# Tuning a minibinder against an aphid RNA-directed DNA polymerase

The surface this binder covers lies toward the C-terminal end of the target chain, where short helical stretches and loops mix acidic, polar and hydrophobic side chains. The target is an RNA-directed DNA polymerase from Aphidomorpha, possibly just one domain of it, and the binder is a helical protein of 69 residues.

Target sequence: MDIYISINFHSHLDNICCKALKMLGFIKRICNEFKLTSSIKTLYCAYVRSILEYGAVVWDPSTSCGKDQIERVQRKFLNYVAFILSIDHPPHDYTPILNKLGISSLVDRRKDANLKFLRLLIDGCIDSPVLLSMINFKVPFSAVRQIYPFFIPKCNTNYSENQPILRMMRMANSDPSFL

Starting binder: MPPPGLSLEEVIEAMEELAKELGGEDAKRIRRIVRFYKRYRRRGEADEANVNVLRFMLYVFQLRRRARQ

This is the structural model for those sequences.
């Protein structure tokens, strides 16, 4: 199961990154020809980043390799923006450009999307009893004098490591403010 | 041995009482959740796994009530 899931999403990642890079090249050519630097962020978010984020809560990669593959597309955009706007930044540190543009990393955006989906499911905004049945809690029994109201027990199976609902629960366990 | 969980009916009733006590956004969240579980009950879609989520949410809202007192 885990191998099939990883293989399927690897091919999907290749496809969406390829499509996003082609669209980025197109947008760069248009912006160079028409001097549309004031529109570059909007065009990127609407036509490039959207490709990379469609359905992300389903396929969000667990591996650093997959995460970096997606992030490299945005870094190509950021390098272009830094060039046309003459923004200085240290090598390997894109924070100045991200802050200037008012956008966040793609990995942070996927984290936010995962947590938002889990909140909507638990808060009764998504009508899916099947997905709710995948959420299994083991509230610590009496052995914990300070009960952690935002603790979501971890599932203990190898298959659960790659399931979207378990991924969301692991992310929520790292955020005490989630509930 | 842990105590048995409340039945779906009992958890729904407890959630509805808690919504009356909390008011505001918490009451809206609770009523929205309860509406789905009433639908699940009507359709035969409630099971122990998804009812456990409702039991856990009852516990969360009980803690929120204590924090407001």
């Amino acid at each position: 199961m885990d191998i099939y899931i990883s293989i399927n999403f690897h091919s999907h990642l290749d496809n969406i990154c390829c499509k996003a890079l082609k669209m980025l090249g197109f947008i760069k050519r248009i912006c160079n020809e028409f001097k549309l630097t004031s529109s570059i962020k909007t065009l990127y978010c609407a036509y490039v980043r959207s490709i990379l984020e469609y359905g992300a809560v389903v396929w969000d990669p667990s591996t650093s390799c997959g995460k970096d593959q997606i992030e490299r597309v945005q870094r190509k955009f950021l390098n272009y923006v830094a060039f046309i706007l003459s923004i200085d930044h240290p090598p390997h540190d894109y924070t100045p450009i991200l802050n200037k543009l008012g956008i966040s990393s793609l990995v942070d955006r996927r984290k936010d999307a995962n947590l938002k989906f889990l909140r909507l499911l638990i808060d009764g905004c998504i009508d899916s009893p099947v997905l709710l049945s995948m959420i299994n809690f083991k509230v610590p029994f009496s052995a914990v004098r300070q009960i952690y109201p935002f603790f979501i027990p971890k599932c203990n199976t190898n298959y659960s490591e790659n399931q979207p609902i378990l991924r969301m629960m692991r992310m929520a366990n790292s955020d005490p403010s989630f509930l | 041995m842990p105590p048995p969980g409340l039945s779906l009916e009992e958890v729904i009733e407890a959630m509805e009482e808690l919504a009356k006590e909390l008011g505001g956004e918490d009451a809206k969240r609770i009523r929205r959740i309860v509406r789905f579980y009433k639908r699940y009950r009507r359709r035969g879609e409630a099971d122990e796994a998804n009812v456990n989520v409702l039991r856990f949410m009852l516990y969360v809202f009980q803690l929120r009530r204590r924090a407001r007192q």

All structures here are predicted, and every verdict on binding is computed from them rather than measured.

At the start, the binder's second helix lies along the target from Asp123 to Leu132, with salt bridges from Arg29 to the target's Asp123 and from Arg39 to its Asp127. The following loop reaches the target's Pro129 and Ser133, while the third helix meets its Ile122, Leu132, Ser133, Ile135, Phe137 and Leu179.

Each mutant is made from, and compared with, the baseline, meaning the best design so far. Swaps are always in the binder.

## Pro2→Ala + Arg32→Leu

What happens when Pro2 near the N-terminus becomes alanine and Arg32 in the second helix becomes leucine?

Predicted affinity falls, and the starting design remains the baseline. Pro2 has no consistent contact, whereas Arg32 hydrogen-bonds to the backbone of the target's Asp123 and rests against Gly124 and Cys125. A leucine side chain cannot donate a hydrogen bond, which may matter, but the mutant cannot be placed reliably on the target and neither swap is tested alone.

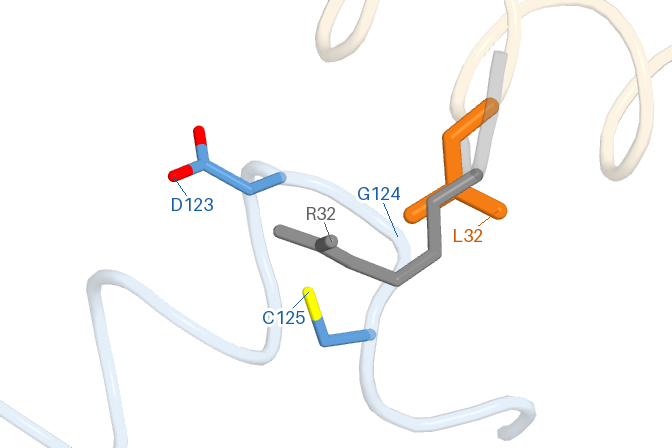
Arg32→Leu beside the target's Asp123, Gly124 and Cys125, with the old side chain in gray, the new one in orange and target residues in blue. Each close-up shows one of several predicted models, with close polar atoms joined by dashes; only those that persist from model to model count as bonds in the text.

## Glu45→Leu

How does leucine fare in place of Glu45, in the loop between the second and third helices?

The mutant ranks lower and is set aside. Glu45 leans on the target's Pro129, and although leucine might seem a natural partner for a proline ring, no dependable bound structure emerges. Perhaps this loop position is better served by a side chain that is also comfortable in water.

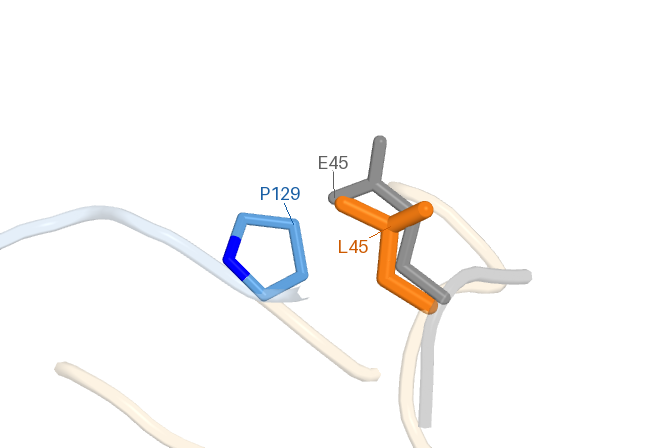
Glu45→Leu next to the target's Pro129.

## Asn50→Ala

What does shortening Asn50 to alanine do in the third helix?

Computed binding goes down sharply. Asn50 sits against the target's Leu132 and Ser133 and hydrogen-bonds to that serine. Alanine has neither the amide nor the reach, so the swap probably removes polar pairing and close fit together. The mutant's placement is uncertain, and the baseline keeps its asparagine.

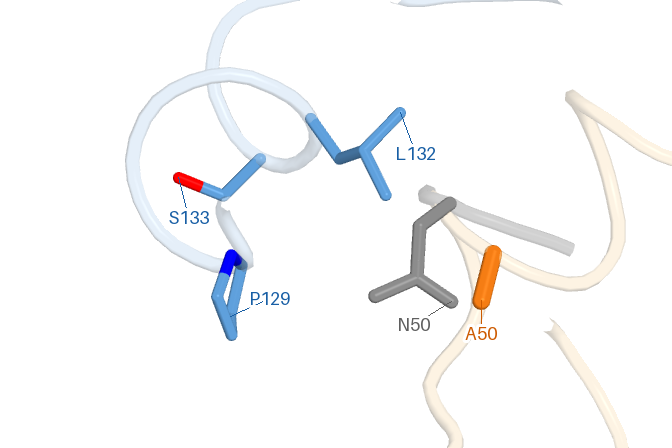
Asn50→Ala with the target's Pro129, Leu132 and Ser133.

## Arg64→Ile

How does the design respond to isoleucine at Arg64, late in the third helix?

It becomes a much poorer predicted binder, with no clear docking position, and the swap is dropped. Arg64 has no lasting contact with the target, so contacts do not explain this. Trading a charged, helix-friendly residue for a branched hydrophobic one might affect the binder's own structure.

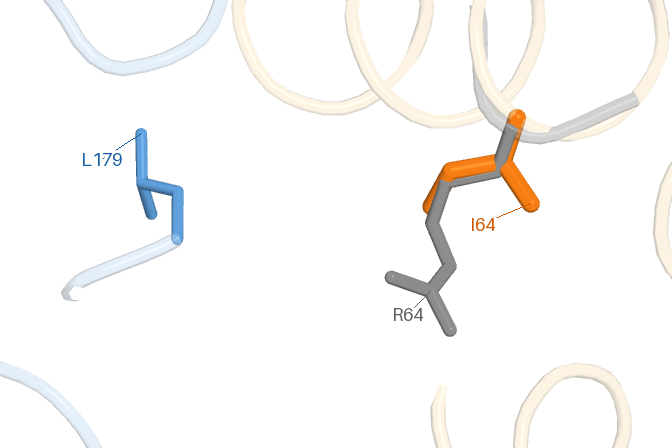
Arg64→Ile near the target's Leu179, with the mutant overlaid on the baseline's pose.

## Phe36→Tyr

What follows from adding a hydroxyl to the ring of Phe36 in the second helix?

Predicted affinity is lower, so phenylalanine stays. Its ring lies along the target's Gly124, Cys125, Ile126 and Asp127. Tyrosine is longer and needs water or a partner for its hydroxyl, and this loop may not accommodate it. With no trustworthy model of the mutant complex, that remains an inference.

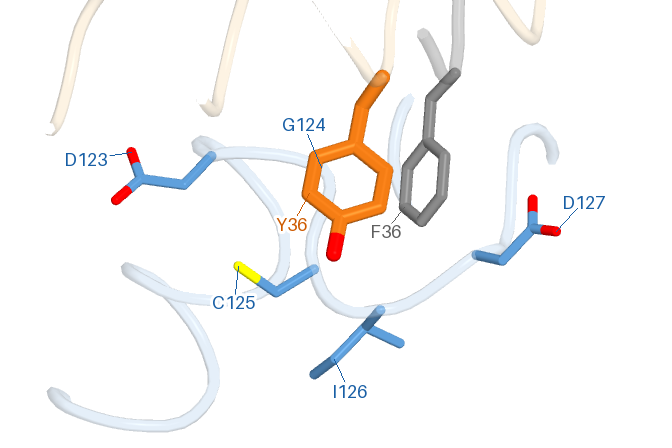
Phe36→Tyr alongside the target's residues Asp123 through Asp127.

## Arg32→His

What is the effect of histidine at position 32 in the second helix?

The mutant ranks far lower, leaving the baseline unchanged. Histidine can form hydrogen bonds, but it is shorter than arginine and usually uncharged. It may fail to reach the backbone of the target's Asp123 or to cover Gly124 and Cys125 as arginine does, though its actual position is unresolved.

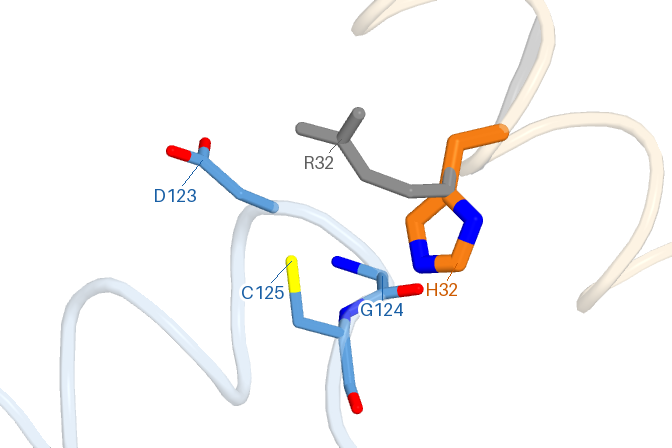
Arg32→His by the target's Asp123, Gly124 and Cys125, with the mutant overlaid on the baseline's pose.

## Ala49→Asn

What comes of putting asparagine at Ala49, early in the third helix?

Predicted affinity rises, and this mutant becomes the baseline. Alanine simply rests against the target's Ser133. Asparagine keeps that contact and adds a hydrogen bond to the serine's backbone, a plausible source of the gain. Elsewhere, the binder's Phe36 slips away from the target's Cys125 and Ile126 while still touching Gly124 and Asp127.

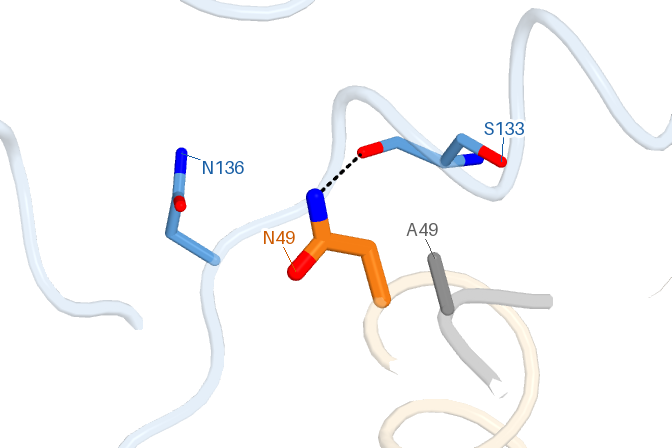
Ala49→Asn with the target's Ser133 and Asn136.

## Phe36→Leu + Met57→Phe

How does the binder fare with leucine at position 36 in the second helix and phenylalanine at 57 in the third?

Its predicted affinity is much lower, and neither swap is kept. In the baseline, Phe36 meets the target's Gly124 and Asp127, and Met57 meets Ile122. One swap removes a flat ring, while the other puts a rigid ring in place of a flexible chain. Either could upset the fit, and the mutant yields no reliable complex to help separate them.

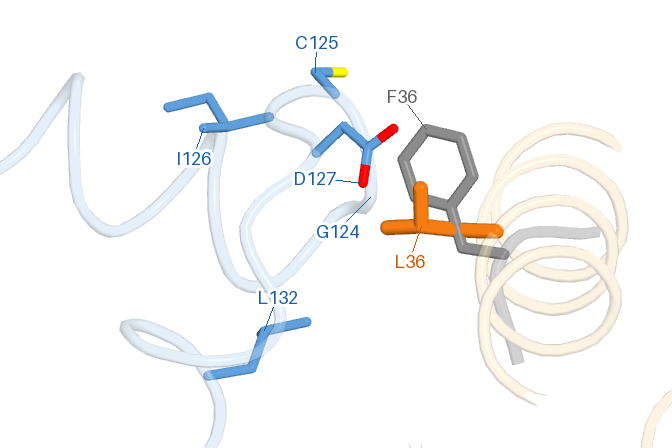
Phe36→Leu near the target's Gly124, Cys125, Ile126, Asp127 and Leu132.

## Phe56→Tyr

What does tyrosine do in place of Phe56 in the third helix?

Computed binding is essentially unchanged, so the baseline stands. Phenylalanine touches the target's Phe137 and Leu179, while tyrosine holds on to Phe137 only. The binder's Asn49 also loses its hydrogen bond to the backbone of the target's Ser133. Both rings can pack against Phe137, which may be why the swap is tolerated despite these losses.

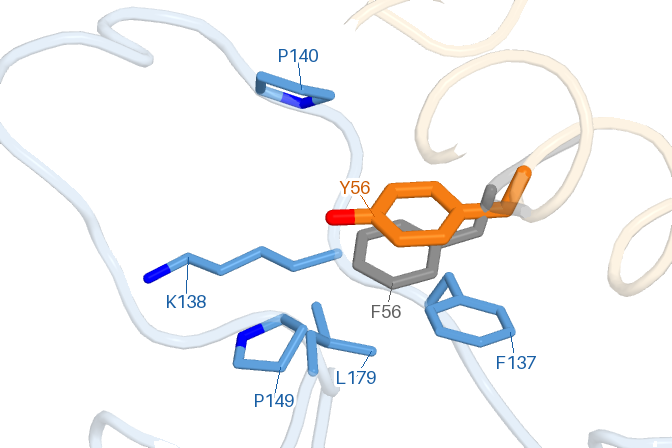
Phe56→Tyr among the target's Phe137, Lys138, Pro140, Pro149 and Leu179.

## Arg32→His + Asp47→Thr

What happens when histidine at 32 in the second helix is paired with threonine at 47 in the following loop?

Predicted affinity falls steeply, no convincing complex appears, and the pair is discarded. Both original residues make hydrogen bonds with the target, Arg32 to the backbone of Asp123 and Asp47 to Ser133. Histidine alone already causes a large drop on the starting design, so this says little about threonine.

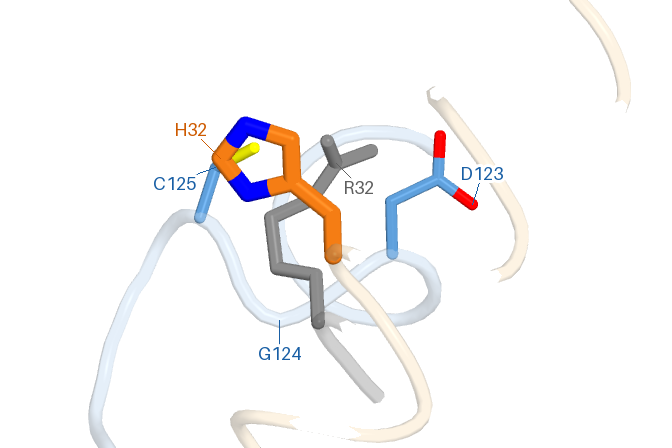
Arg32→His near the target's Asp123, Gly124 and Cys125.

## Asn49→Ser

How does serine compare with asparagine at position 49 in the third helix?

Serine makes a poorer predicted binder, and Asn49 is retained. The asparagine touches the target's Ser133 and hydrogen-bonds to its backbone. The serine mutant has no well-defined placement, but since alanine also ranks below asparagine, the position seems to reward the amide's reach more than polarity alone.

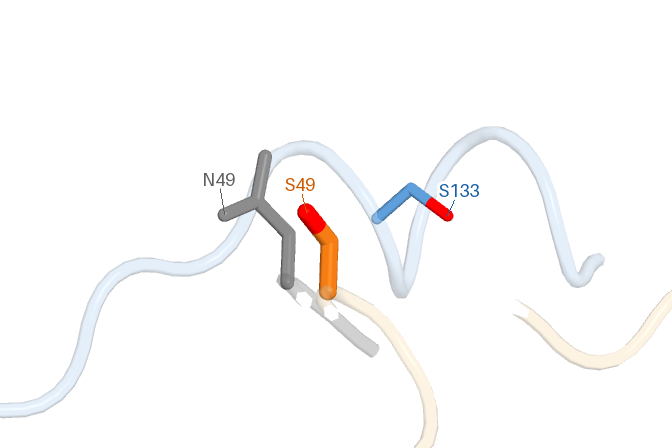
Asn49→Ser beside the target's Ser133.

## Pro3→His

What is the result of changing Pro3 to histidine in the N-terminal tail?

The mutant ranks about level with the baseline and is not adopted. Pro3 touches the target's Phe141, while histidine finds no regular partner. Meanwhile the binder's Met1 picks up the target's Phe137, and Phe36 regains Cys125 and Ile126. These changes may offset one another, or the tail may simply contribute little.

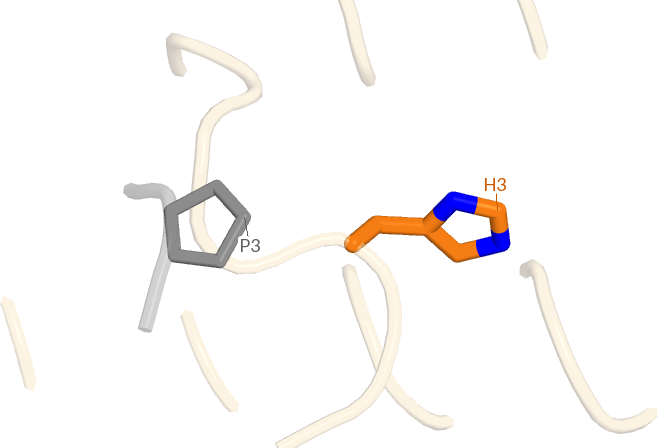
Pro3→His with the old binder overlaid on the new pose, and no target residue close enough to be drawn.

## Asn52→Arg

How does arginine perform at Asn52 in the third helix?

Computed binding drops a long way, so the asparagine stays. Asn52 only grazes the target's Phe137, and losing so light a contact hardly accounts for the result. A long, charged side chain could crowd this edge of the interface, but the mutant's pose is too uncertain to tell.

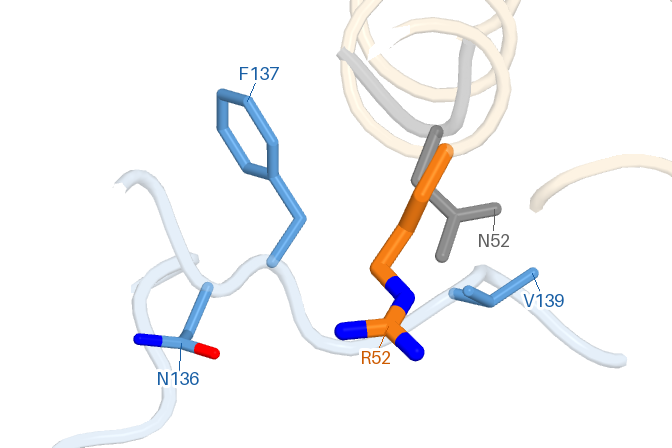
Asn52→Arg near the target's Asn136, Phe137 and Val139, with the mutant overlaid on the baseline's pose.

## Ile33→Ser + Phe56→Tyr

What do serine at 33 in the second helix and tyrosine at 56 in the third do together?

They rank far below the baseline and are not carried forward. Ile33 packs against the target's Asp123, and Phe56 against Phe137 and Leu179, whereas the mutant has no secure placement. Because tyrosine alone is neutral on this same baseline, suspicion falls on serine, whose small polar side chain probably leaves a gap where isoleucine was.

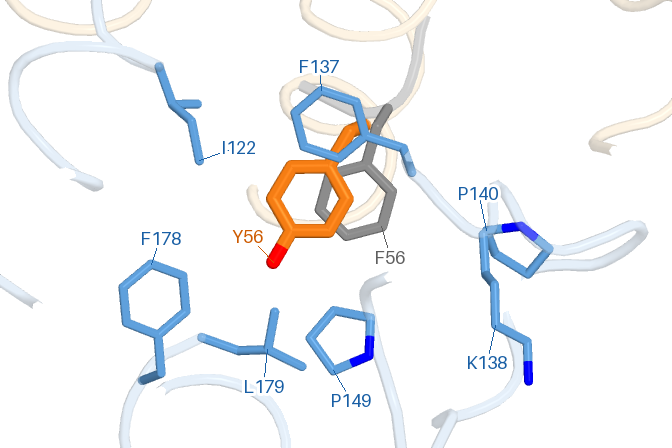
Phe56→Tyr with nearby target residues, including Ile122, Phe137, Pro140, Pro149 and Leu179.

## Phe36→Pro

What does proline do at position 36, within the second helix?

Predicted affinity is higher, making this the new baseline. Phenylalanine packs against the target's Gly124 and Asp127, which proline merely brushes, and the binder's Arg32 loses touch with Gly124 as well. The contacts do not explain the gain. Proline lacks a backbone NH and often bends a helix, so a change in local shape is one possibility.

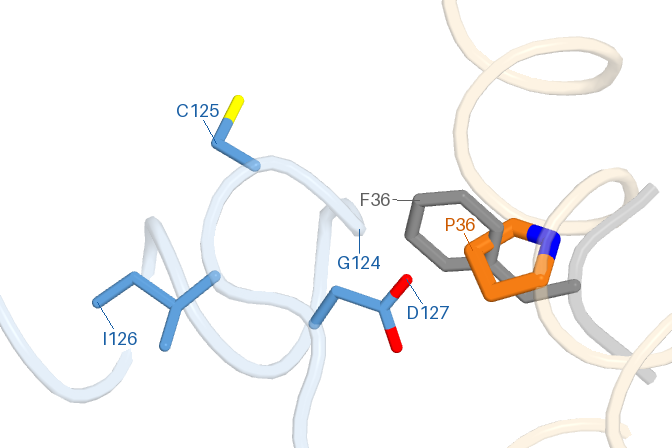
Phe36→Pro beside the target's Gly124, Cys125, Ile126 and Asp127.

## Tyr59→Met

What follows when Tyr59 in the third helix becomes methionine?

The mutant is a far poorer predicted binder, without a dependable pose, and tyrosine is kept. Tyr59 has no persistent target contact in this baseline, so no specific lost interaction accounts for the drop. Its ring might support the binder's structure or meet the target intermittently.

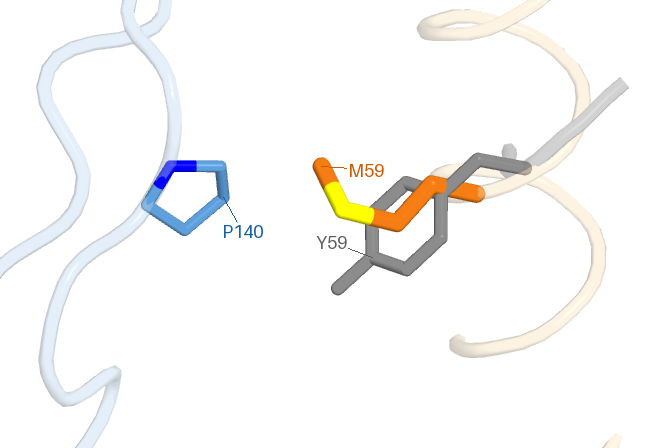
Tyr59→Met near the target's Pro140.

## Arg39→Tyr + Asn50→Val

How does the design respond to tyrosine at 39 in the second helix and valine at 50 in the third?

Computed binding goes down heavily, and the baseline is unchanged. Arg39 forms a salt bridge with the target's Asp127. Asn50 here hydrogen-bonds to both Ser133 and the backbone of Pro129, while touching Leu132. Tyrosine lacks the charge and valine lacks the amide. The mutant cannot be docked with confidence and the cost cannot be divided, though it echoes the result with alanine at 50.

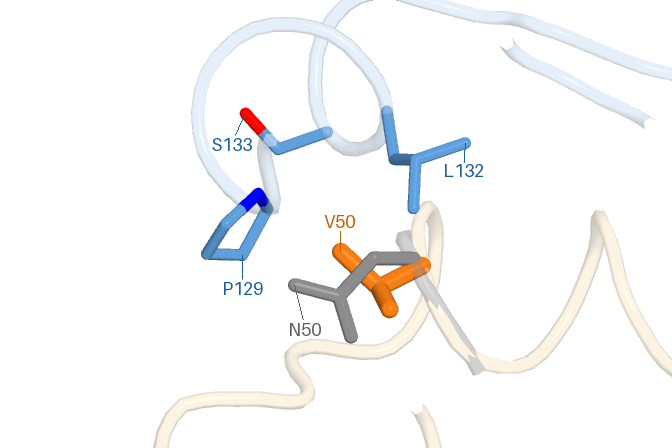
Asn50→Val with the target's Pro129, Leu132 and Ser133.

## Ile33→Met + Phe56→Tyr

What do methionine at 33 in the second helix and tyrosine at 56 in the third do together?

Predicted affinity rises greatly, and both swaps enter the baseline. Met33 packs against the target's Asp123, as isoleucine does, and a backbone-to-backbone hydrogen bond now joins the two residues. Tyr56 keeps phenylalanine's contacts with Phe137 and Leu179 and extends to the target's Pro140 and Pro149, whose rings suit an aromatic partner.

The rest of the interface adjusts too. The binder's Arg29, Tyr40 and Val53 gain packing against the target's Asp123, Asp127 and Ile122, respectively, while Arg32 and Asn49 lose their hydrogen bonds to the target backbone. Flexible methionine may let the binder settle differently, but it is never tested alone, and tyrosine's neutral result comes from an earlier baseline. The credit belongs to the pair.

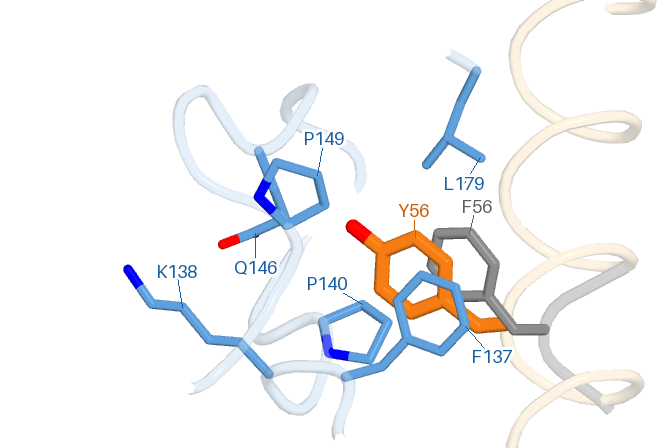
Phe56→Tyr among the target's Phe137, Lys138, Pro140, Gln146, Pro149 and Leu179.

## The resulting design

The best design carries Ile33→Met + Phe36→Pro + Ala49→Asn + Phe56→Tyr. It ranks far above the start, and its interface is predicted with confidence.

Final binder: MPPPGLSLEEVIEAMEELAKELGGEDAKRIRRMVRPYKRYRRRGEADENNVNVLRYMLYVFQLRRRARQ

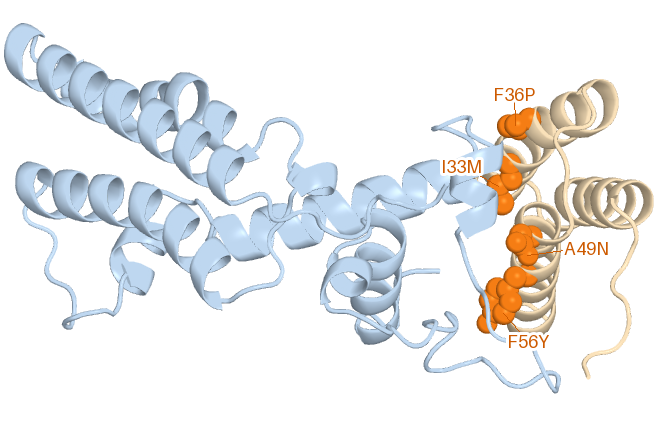
The whole final complex, with the target in pale blue, the binder in pale orange and side chains that differ from the start as orange spheres.

## What this target wants from a binder

Along the target's acidic stretch, the predictions favor positive charges at binder positions 29 and 39, opposite Asp123 and Asp127. Tyr40 hydrogen-bonds to Asp127 and, with Tyr37, covers Leu132. Several of these roles rest on modelled contacts alone. Arginine is preferred at 32, as is a sizeable hydrophobic residue at 33, with methionine ranking best alongside Tyr56. Proline is favored at 36, though it hardly touches the target.

Around the target's Pro129 and Ser133, the models favor polar side chains: Glu45, Asp47, Asn49 and especially Asn50, whose hydrogen bonds persist in the final complex.

The hydrophobic surface formed by the target's Ile122, Ile135, Phe137, Pro140, Pro149 and Leu179 is matched by the binder's Val53, Met57 and an aromatic ring at 56. Tyr59 is worth keeping too, since in the final model it touches the target's Pro140 and Gln146 and hydrogen-bonds to the backbone of Val144.

The predictions discourage histidine at 32, tyrosine at 36, leucine at 45, serine at 49, loss of the amide at 50, arginine at 52, methionine at 59 and probably serine at 33. They also disfavor isoleucine at 64, a reminder that a residue without a steady target contact is not necessarily free to change.